Side-chain swaps in an antibody Fv against an MmcQ/YjbR family protein

The target was an MmcQ/YjbR family DNA-binding protein from Opitutaceae. The site spanned two stretches of helix and loop, one with acidic residues among leucines and prolines and the other rich in serine and valine, along with the C-terminal tip.

Target sequence: MAATLTLVRRLALALPEVTERLCHGTPTFYVRKKLMLRMWEDGETLVCKLPMELRDTLIDEAPDVFSTTDHYRDYPTVLINLNAVSPSVLATRITAAWREVAPAKLVAQHPTLST

Starting Fv, heavy and light chains: VH: QVQLQESGPGLVAPSQSLSITCTVSGFSLTSSVVNWVRQPPGKGLEWLGMIRYDGSTAYNSALKSRLSISKDNSKSQVFLKMNSLHTDDTARYYCARSTEKGMAYWGQGTTVTVSS VL: DIVLTQSPASLSASVGETVTITCRASGNVYPAVAWYQQKQGKSPQLLVYYAFLLADGVPSRFSGSGSGTQYSLKINSLQPDDFGSYYCQHLQRYKTFGGGTKLEIK

Co-folded model of the target and the binder:
Amino acid sequence: MAATLTLVRRLALALPEVTERLCHGTPTFYVRKKLMLRMWEDGETLVCKLPMELRDTLIDEAPDVFSTTDHYRDYPTVLINLNAVSPSVLATRITAAWREVAPAKLVAQHPTLST
Amino acid sequence: QVQLQESGPGLVAPSQSLSITCTVSGFSLTSSVVNWVRQPPGKGLEWLGMIRYDGSTAYNSALKSRLSISKDNSKSQVFLKMNSLHTDDTARYYCARSTEKGMAYWGQGTTVTVSS
Amino acid sequence: DIVLTQSPASLSASVGETVTITCRASGNVYPAVAWYQQKQGKSPQLLVYYAFLLADGVPSRFSGSGSGTQYSLKINSLQPDDFGSYYCQHLQRYKTFGGGTKLEIK
């Protein structure tokens, strides 16, 4: 079952102190002014923050779901194909992006989101 | 329906080469990653290597001088070759497909015995 | 290369018991850890991926946990069908399996 922007919004905006605004005309999600997720204009690709080592692992396991480009090569991000990702994997990736980007004090206040 | 099936020689002499074919169906090799894993009798699983959608490979570092993985996308086949066989290479050899939900699809495996 | 140390190597338990199998990594695996069940004569079957996500069709009495270098598989209320071998695997670059745990009925 394919994921949608509606699902991305529901998952992201449920996380502590996450807000949405447009960045270069596309929906972009922040925790305390730091970008954690960004939609591409195609409405089908989500840019998601994570460690580069995990990005490489995800791409090696599922290149139909996870990718990168030359533009993002040196950034700690992965591209997620919303037409291919399952809702459970998407939820895990979005929560992890929040934990990666959010201030340590905020993460410590929500220990149940560390899994 | 996703399926993988290994086909190998059964018995091979030491110092010779092993060739195993994994024939796949229900998915495309141009968008998928296929792994090779072996299991000696009574022992654990050992990852041998993988071939990515673009044809690039990665190998178990202890074995990489003897391993070669290749594929033919149009025939839906992945190939494992191992040179300079020892009796310790006796094992059941599996191919397995990775997805975003892990290495969930395995062939039945094929047994290769290395003996004179 | 990251080495996985799986313990115990073997375990005897009764139907209805709860057991825990551990997997310790020699370095950070960024919870890219999987767990497999293998019954005698059969191919491995995926139970858990990314440390805690259950594979499709796996009963909820299985659960994975862990972070950093320490990971566990827990099986609540053992059933007769749960006896067999269990393997952890990390998924980074060099996809190493743990040495296995044989779970026997007793």

Positions are numbered sequentially along each chain, not by an antibody scheme. All structures and effects came from calculation, and none was measured in the laboratory. Each mutant was compared with the working design, the best one up to that point.

1. S to Y at heavy position 32, in CDR-H1, was predicted to be very harmful. The serine had no stable contact with the target, and the mutant could not be placed reliably. Contacts did not explain this, though the ring may have been too bulky.

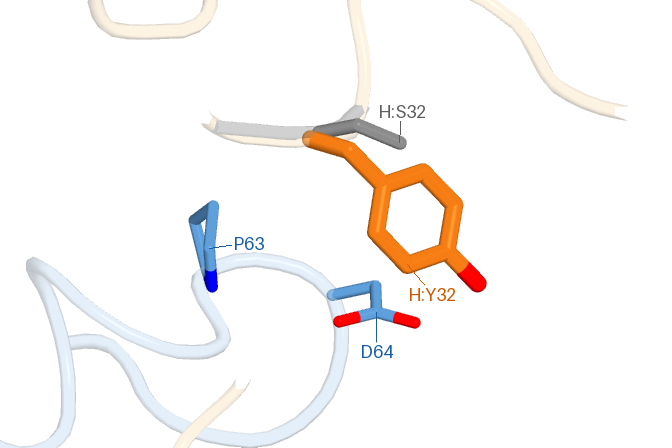
Heavy S to Y at position 32, overlaid on the earlier pose near target P63 and D64, with the old side chain gray, the new one orange and the target blue. Only one of the repeated predictions is pictured each time, with dashes for its possible hydrogen bonds; a bond that most other predictions lack is treated as absent in the text.

2. A to D at light position 32, in CDR-L1, gave a large predicted loss. The alanine had grazed target L54 and T57, and the mutant had no dependable pose. A carboxylate was probably ill suited to lying beside a leucine on an already acidic surface.

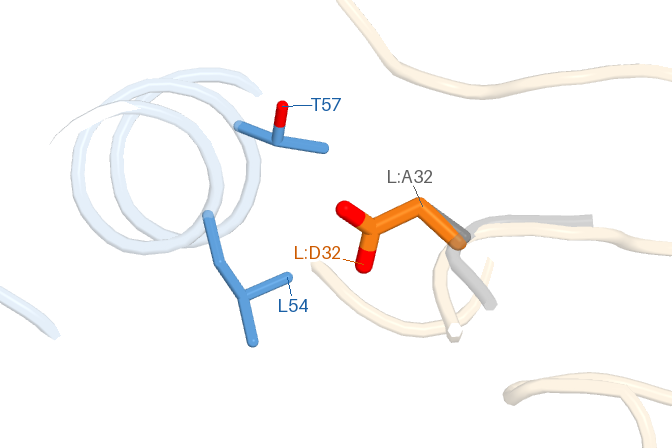
Light A to D at position 32, overlaid on the earlier pose near target L54 and T57.

3. V to A at heavy position 33, with Y to R at light position 30, was strongly disfavored by the calculation. The valine had rested on target P63 and the tyrosine on target P51 and E53. The mutant's placement was uncertain, perhaps because both prolines lost a nonpolar partner.

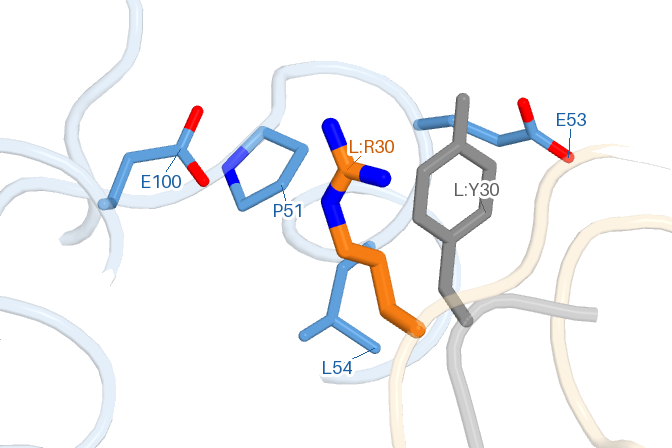
Light Y to R at position 30, with target P51, E53 and L54.

4. R to E at heavy position 52, with F to D at light position 52, was predicted to be very harmful. The arginine had formed a salt bridge with target D60, and the phenylalanine had lain against target T115. No credible pose emerged. Repulsion from D60 was a likely cause, but the lost ring could also have mattered.

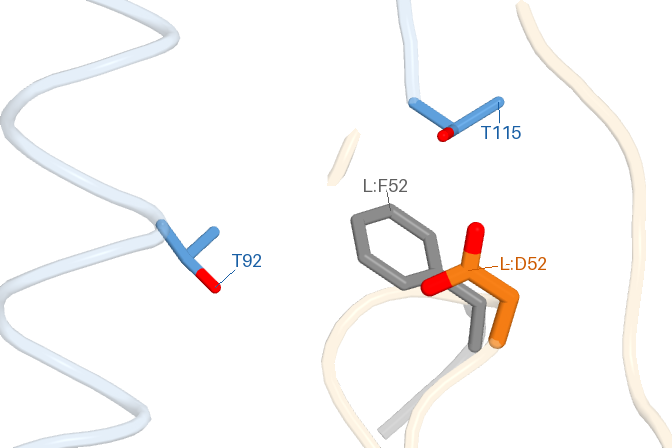
Light F to D at position 52, overlaid on the earlier pose near target T92 and T115.

5. R to D at heavy position 52, with E to D at heavy position 100, brought a large predicted loss and no reliable pose. The first swap again reversed the charge facing target D60. The second shortened a CDR-H3 side chain that had touched target V65, V85 and V89 and hydrogen-bonded to target S86, including its backbone. Either could have been responsible.

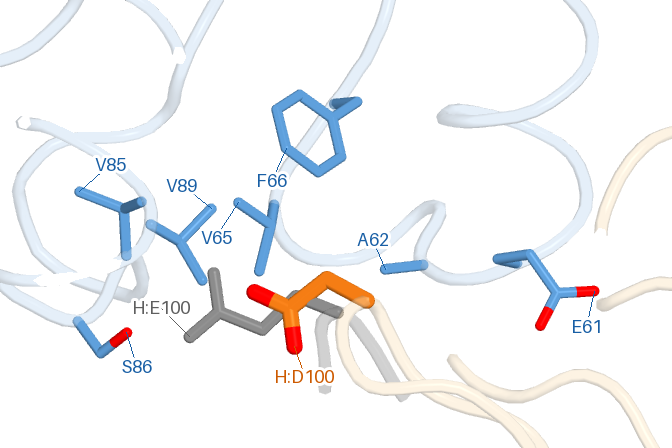
Heavy E to D at position 100, overlaid on the earlier pose near target V65, V85, S86 and V89.

6. M to Y at heavy position 103, with Y to Q at light position 49, was predicted to be harmless but no better. Heavy 103 only brushed target E61 before and after, while light 49, in the framework, lost its faint contact with target S88 and V89. Light K95 gained a salt bridge to target D60 as heavy M50 left that residue, possibly an even trade. The swaps were not kept.

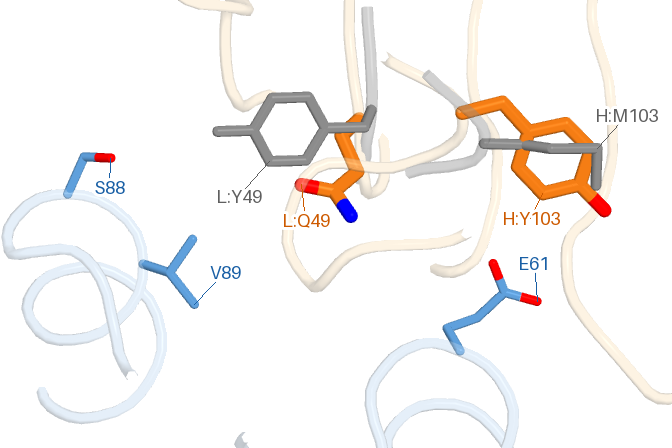
Heavy M to Y at position 103 and light Y to Q at position 49, with target E61, S88 and V89.

7. L to S at light position 91, in CDR-L3, was strongly disfavored by the calculation. The leucine had packed against target E61, and without it the pose was unreliable. Glutamate has a nonpolar stem, which a small polar serine presumably could not cover.

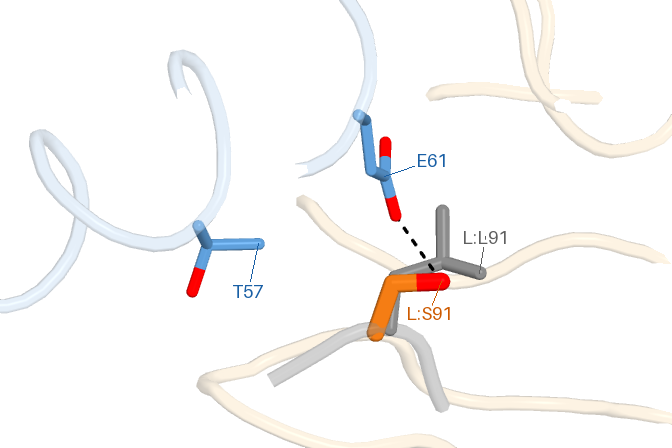
Light L to S at position 91, with target T57 and E61.

8. Y to F at light position 50, in CDR-L2, was predicted to be neutral and was not adopted. Both rings sat against target L58, suggesting that the hydroxyl was dispensable. New contacts from light Y30 to target L54 and from light Q92 to target T57 brought no net benefit.

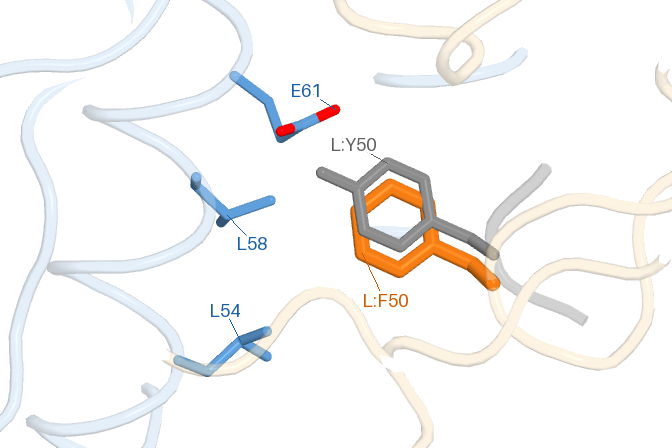
Light Y to F at position 50, with target L54, L58 and E61.

9. S to T at heavy position 31, with T to D at heavy position 99, gave a large predicted loss. Heavy S31 had skimmed target P63 and D64, and heavy T99 had skimmed target E61 and A62. The mutant found no trustworthy pose. A new negative charge near E61 was a plausible cause, though it was not tested alone.

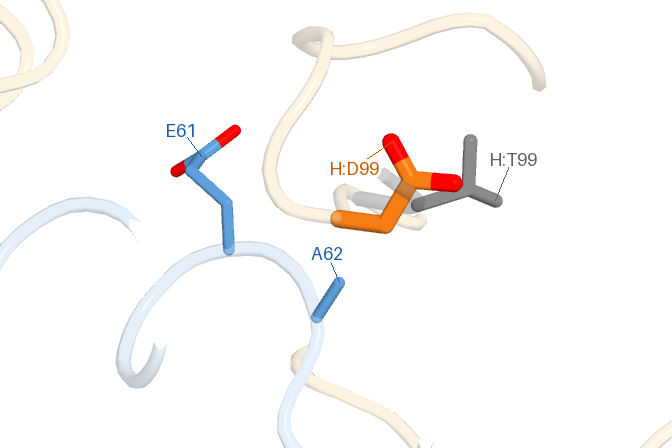
Heavy T to D at position 99, overlaid on the earlier pose near target E61 and A62.

10. Y to R at light position 50 was predicted to be very harmful. The ring on target L58 gave way to a flexible, charged chain, and the pose became uncertain. Since phenylalanine had been tolerated, this spot seemed to prefer a nonpolar ring, despite the acidic residues nearby.

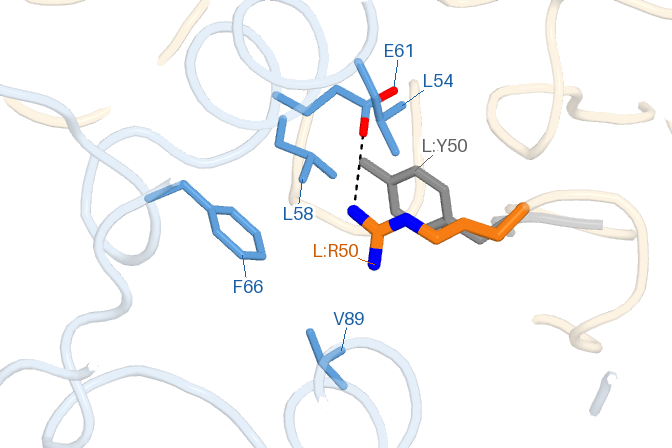
Light Y to R at position 50, with target L54, L58 and E61.

11. Q to F at light position 92, in CDR-L3, was predicted to be helpful. The glutamine had scarcely reached target E53 and T57, whereas the ring packed against E53. Light Y30 also settled on target L54, and heavy R52 packed against its salt-bridge partner, target D60. The broad ring probably filled a loose part of the interface. This mutant became the working design.

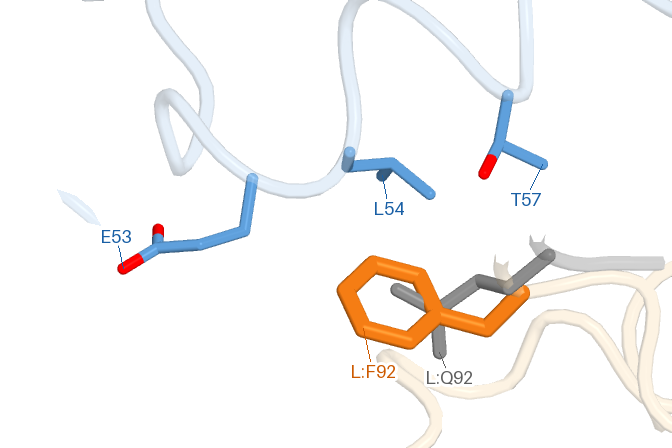
Light Q to F at position 92, with target E53, L54 and T57.

12. S to T at heavy position 98, with Y to L at light position 30, brought a large predicted loss. The threonine still touched target E61, but its hydrogen bond went to that residue's backbone. The leucine kept only target E53, giving up the tyrosine's hold on target P51 and L54, and heavy R52 lost its packing on target D60. Reduced coverage may have been the cost, though the two swaps could not be separated.

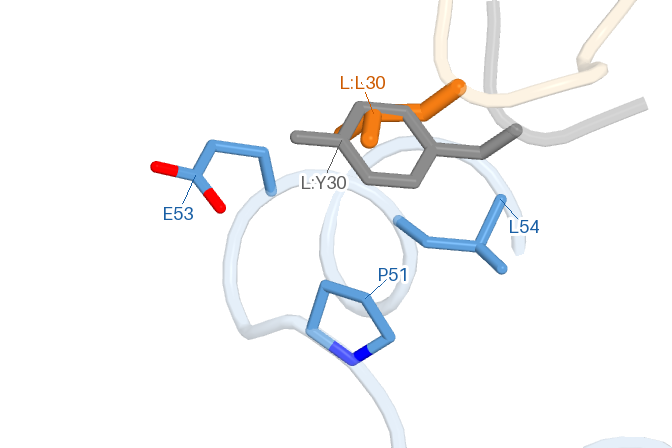
Light Y to L at position 30, with target P51, E53 and L54.

13. A to M at light position 32 was favored by the calculation and was carried forward. Where alanine had made only glancing contact, methionine lay against target L54 and L58. Light Y30 gained a hydrogen bond to target E53, and light R93 a backbone hydrogen bond with target T57. Heavy S98 lost its hydrogen bond to target E61, and light Y50 left L58. Given the earlier result with aspartate, the leucines appeared to reward a longer nonpolar chain.

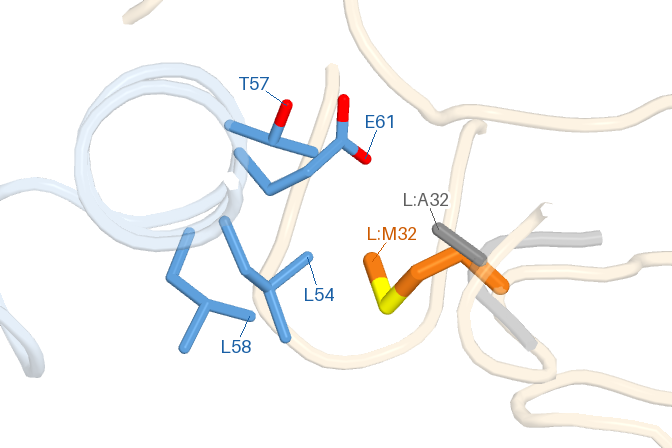
Light A to M at position 32, with target L54, T57 and L58.

14. V to T at heavy position 33, with Y to N at heavy position 53, gave a predicted gain, and both entered the working design. The valine had packed on target D60 and P63; threonine, similar in shape, instead hydrogen-bonded to the D60 backbone. In CDR-H2, asparagine kept the tyrosine's contact with P63. The new bond may have helped, but neither swap was tested alone.

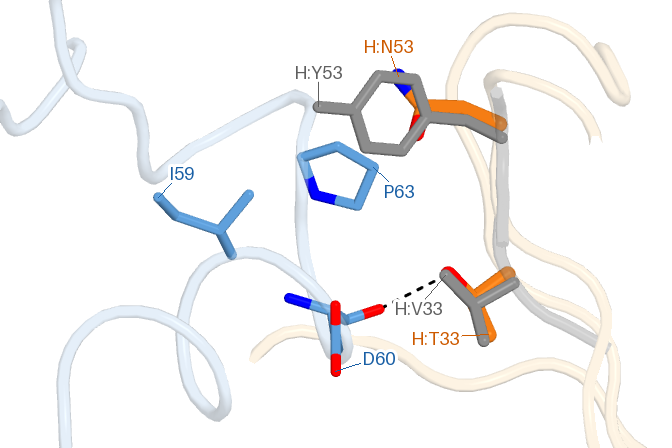
Heavy V to T at position 33 and Y to N at position 53, with target I59, D60 and P63.

15. T back to V at heavy position 33, with Y to R at light position 49, was disfavored by the calculation. Valine returned to target P63 without the bond to the D60 backbone. Arginine preserved a hydrogen bond that light Y49 had by then formed with target S88, but light Y50 lost contact with target T92. This fitted a role for the threonine hydroxyl without isolating it.

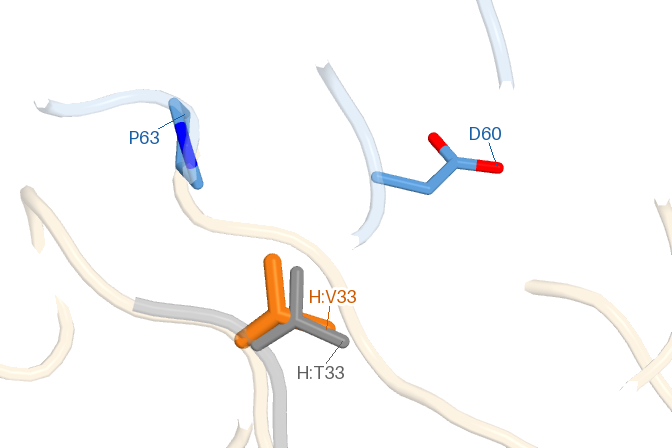
Heavy T to V at position 33, with target D60 and P63.

16. G to I at heavy position 102, with Y to R at light position 30, was predicted to be very harmful and left no dependable pose. The glycine had lain at the edge of target E61, where isoleucine may have crowded the interface or strained CDR-H3. The other swap removed a tyrosine that covered target P51, E53 and L54 and hydrogen-bonded to E53.

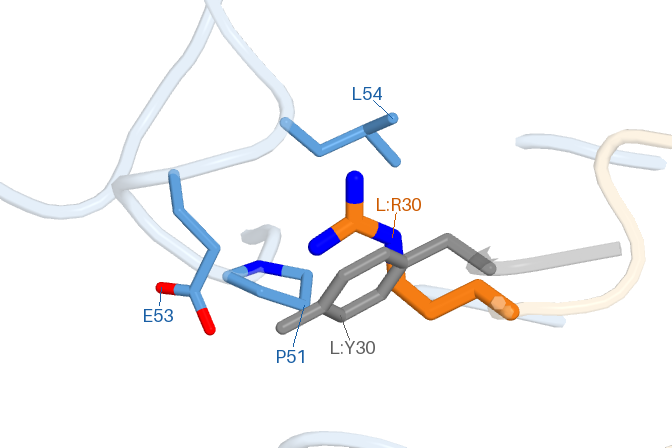
Light Y to R at position 30, overlaid on the earlier pose near target P51, E53 and L54.

17. Y to F at light position 49, with L to I at light position 53, made essentially no predicted difference and was set aside. Phenylalanine gave up the hydrogen bond to target S88 and only brushed S88 and V89, while isoleucine packed on S88 as leucine had. That bond seemed to contribute little.

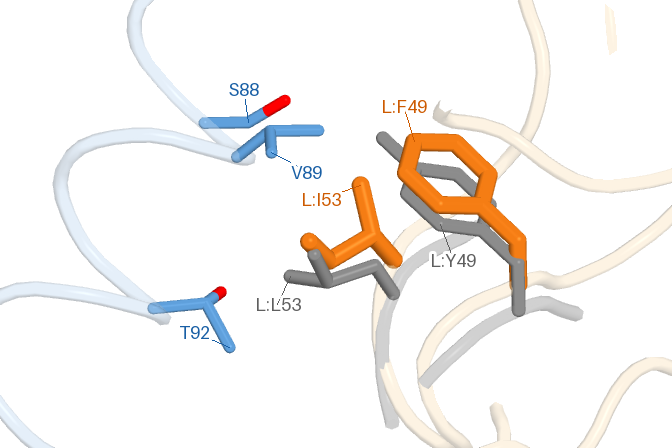
Light Y to F at position 49 and L to I at position 53, with target S88, V89 and T92.

18. R to L at heavy position 52 gave a large predicted loss. Leucine still touched target D60 but could not form the salt bridge. Heavy M50, N53 and S98 also lost their packing on target D60, P63 and E61, respectively. With the earlier charge reversals, this suggested that the arginine's charge anchored this side of the interface.

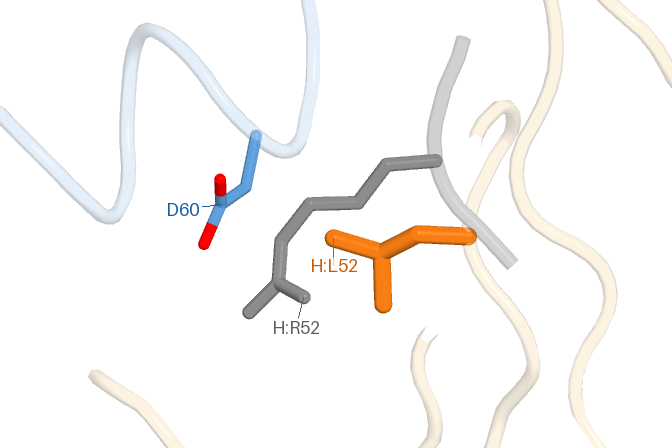
Heavy R to L at position 52, with target D60.

The best design was mutant 14, which carried light F92 and M32 and heavy T33 and N53. It was predicted to be a large gain over the start, with a confidently modelled interface.

Final sequences: VH: QVQLQESGPGLVAPSQSLSITCTVSGFSLTSSTVNWVRQPPGKGLEWLGMIRNDGSTAYNSALKSRLSISKDNSKSQVFLKMNSLHTDDTARYYCARSTEKGMAYWGQGTTVTVSS VL: DIVLTQSPASLSASVGETVTITCRASGNVYPMVAWYQQKQGKSPQLLVYYAFLLADGVPSRFSGSGSGTQYSLKINSLQPDDFGSYYCQHLFRYKTFGGGTKLEIK

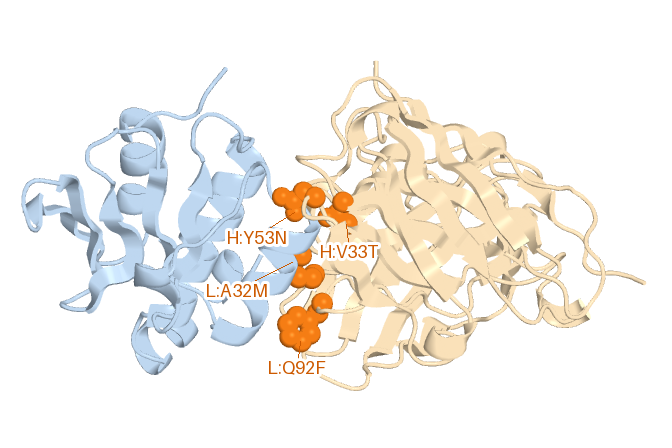
The final complex, with the target pale blue, the Fv pale orange and the side chains that differ from the start as orange spheres.

At target D60 and E61, the predictions favored positive charge: heavy R52 paired with D60, and light K95 with E61, although the lysine was never varied. They also favored nonpolar cover for E61 from light L91. Heavy T33, bonded to the D60 backbone, and heavy N53, on target P63, were favored as a pair. Heavy E100, reaching target S86 and the nearby valines, was a glutamate to preserve, though it was never swapped alone.

Across target P51, E53, L54 and L58, the predictions favored substantial nonpolar side chains: methionine at light 32 and aromatic rings at light 30 and 92. Light 50 accepted either tyrosine or phenylalanine, and light 49 and 53 and heavy 103 appeared more forgiving. The calculation argued against new acidic residues facing this acidic site, loss of the heavy R52 charge, serine at light 91, arginine at light 50 and tyrosine at heavy 32. Every mutant that replaced light Y30 was also disfavored, although each carried a second swap.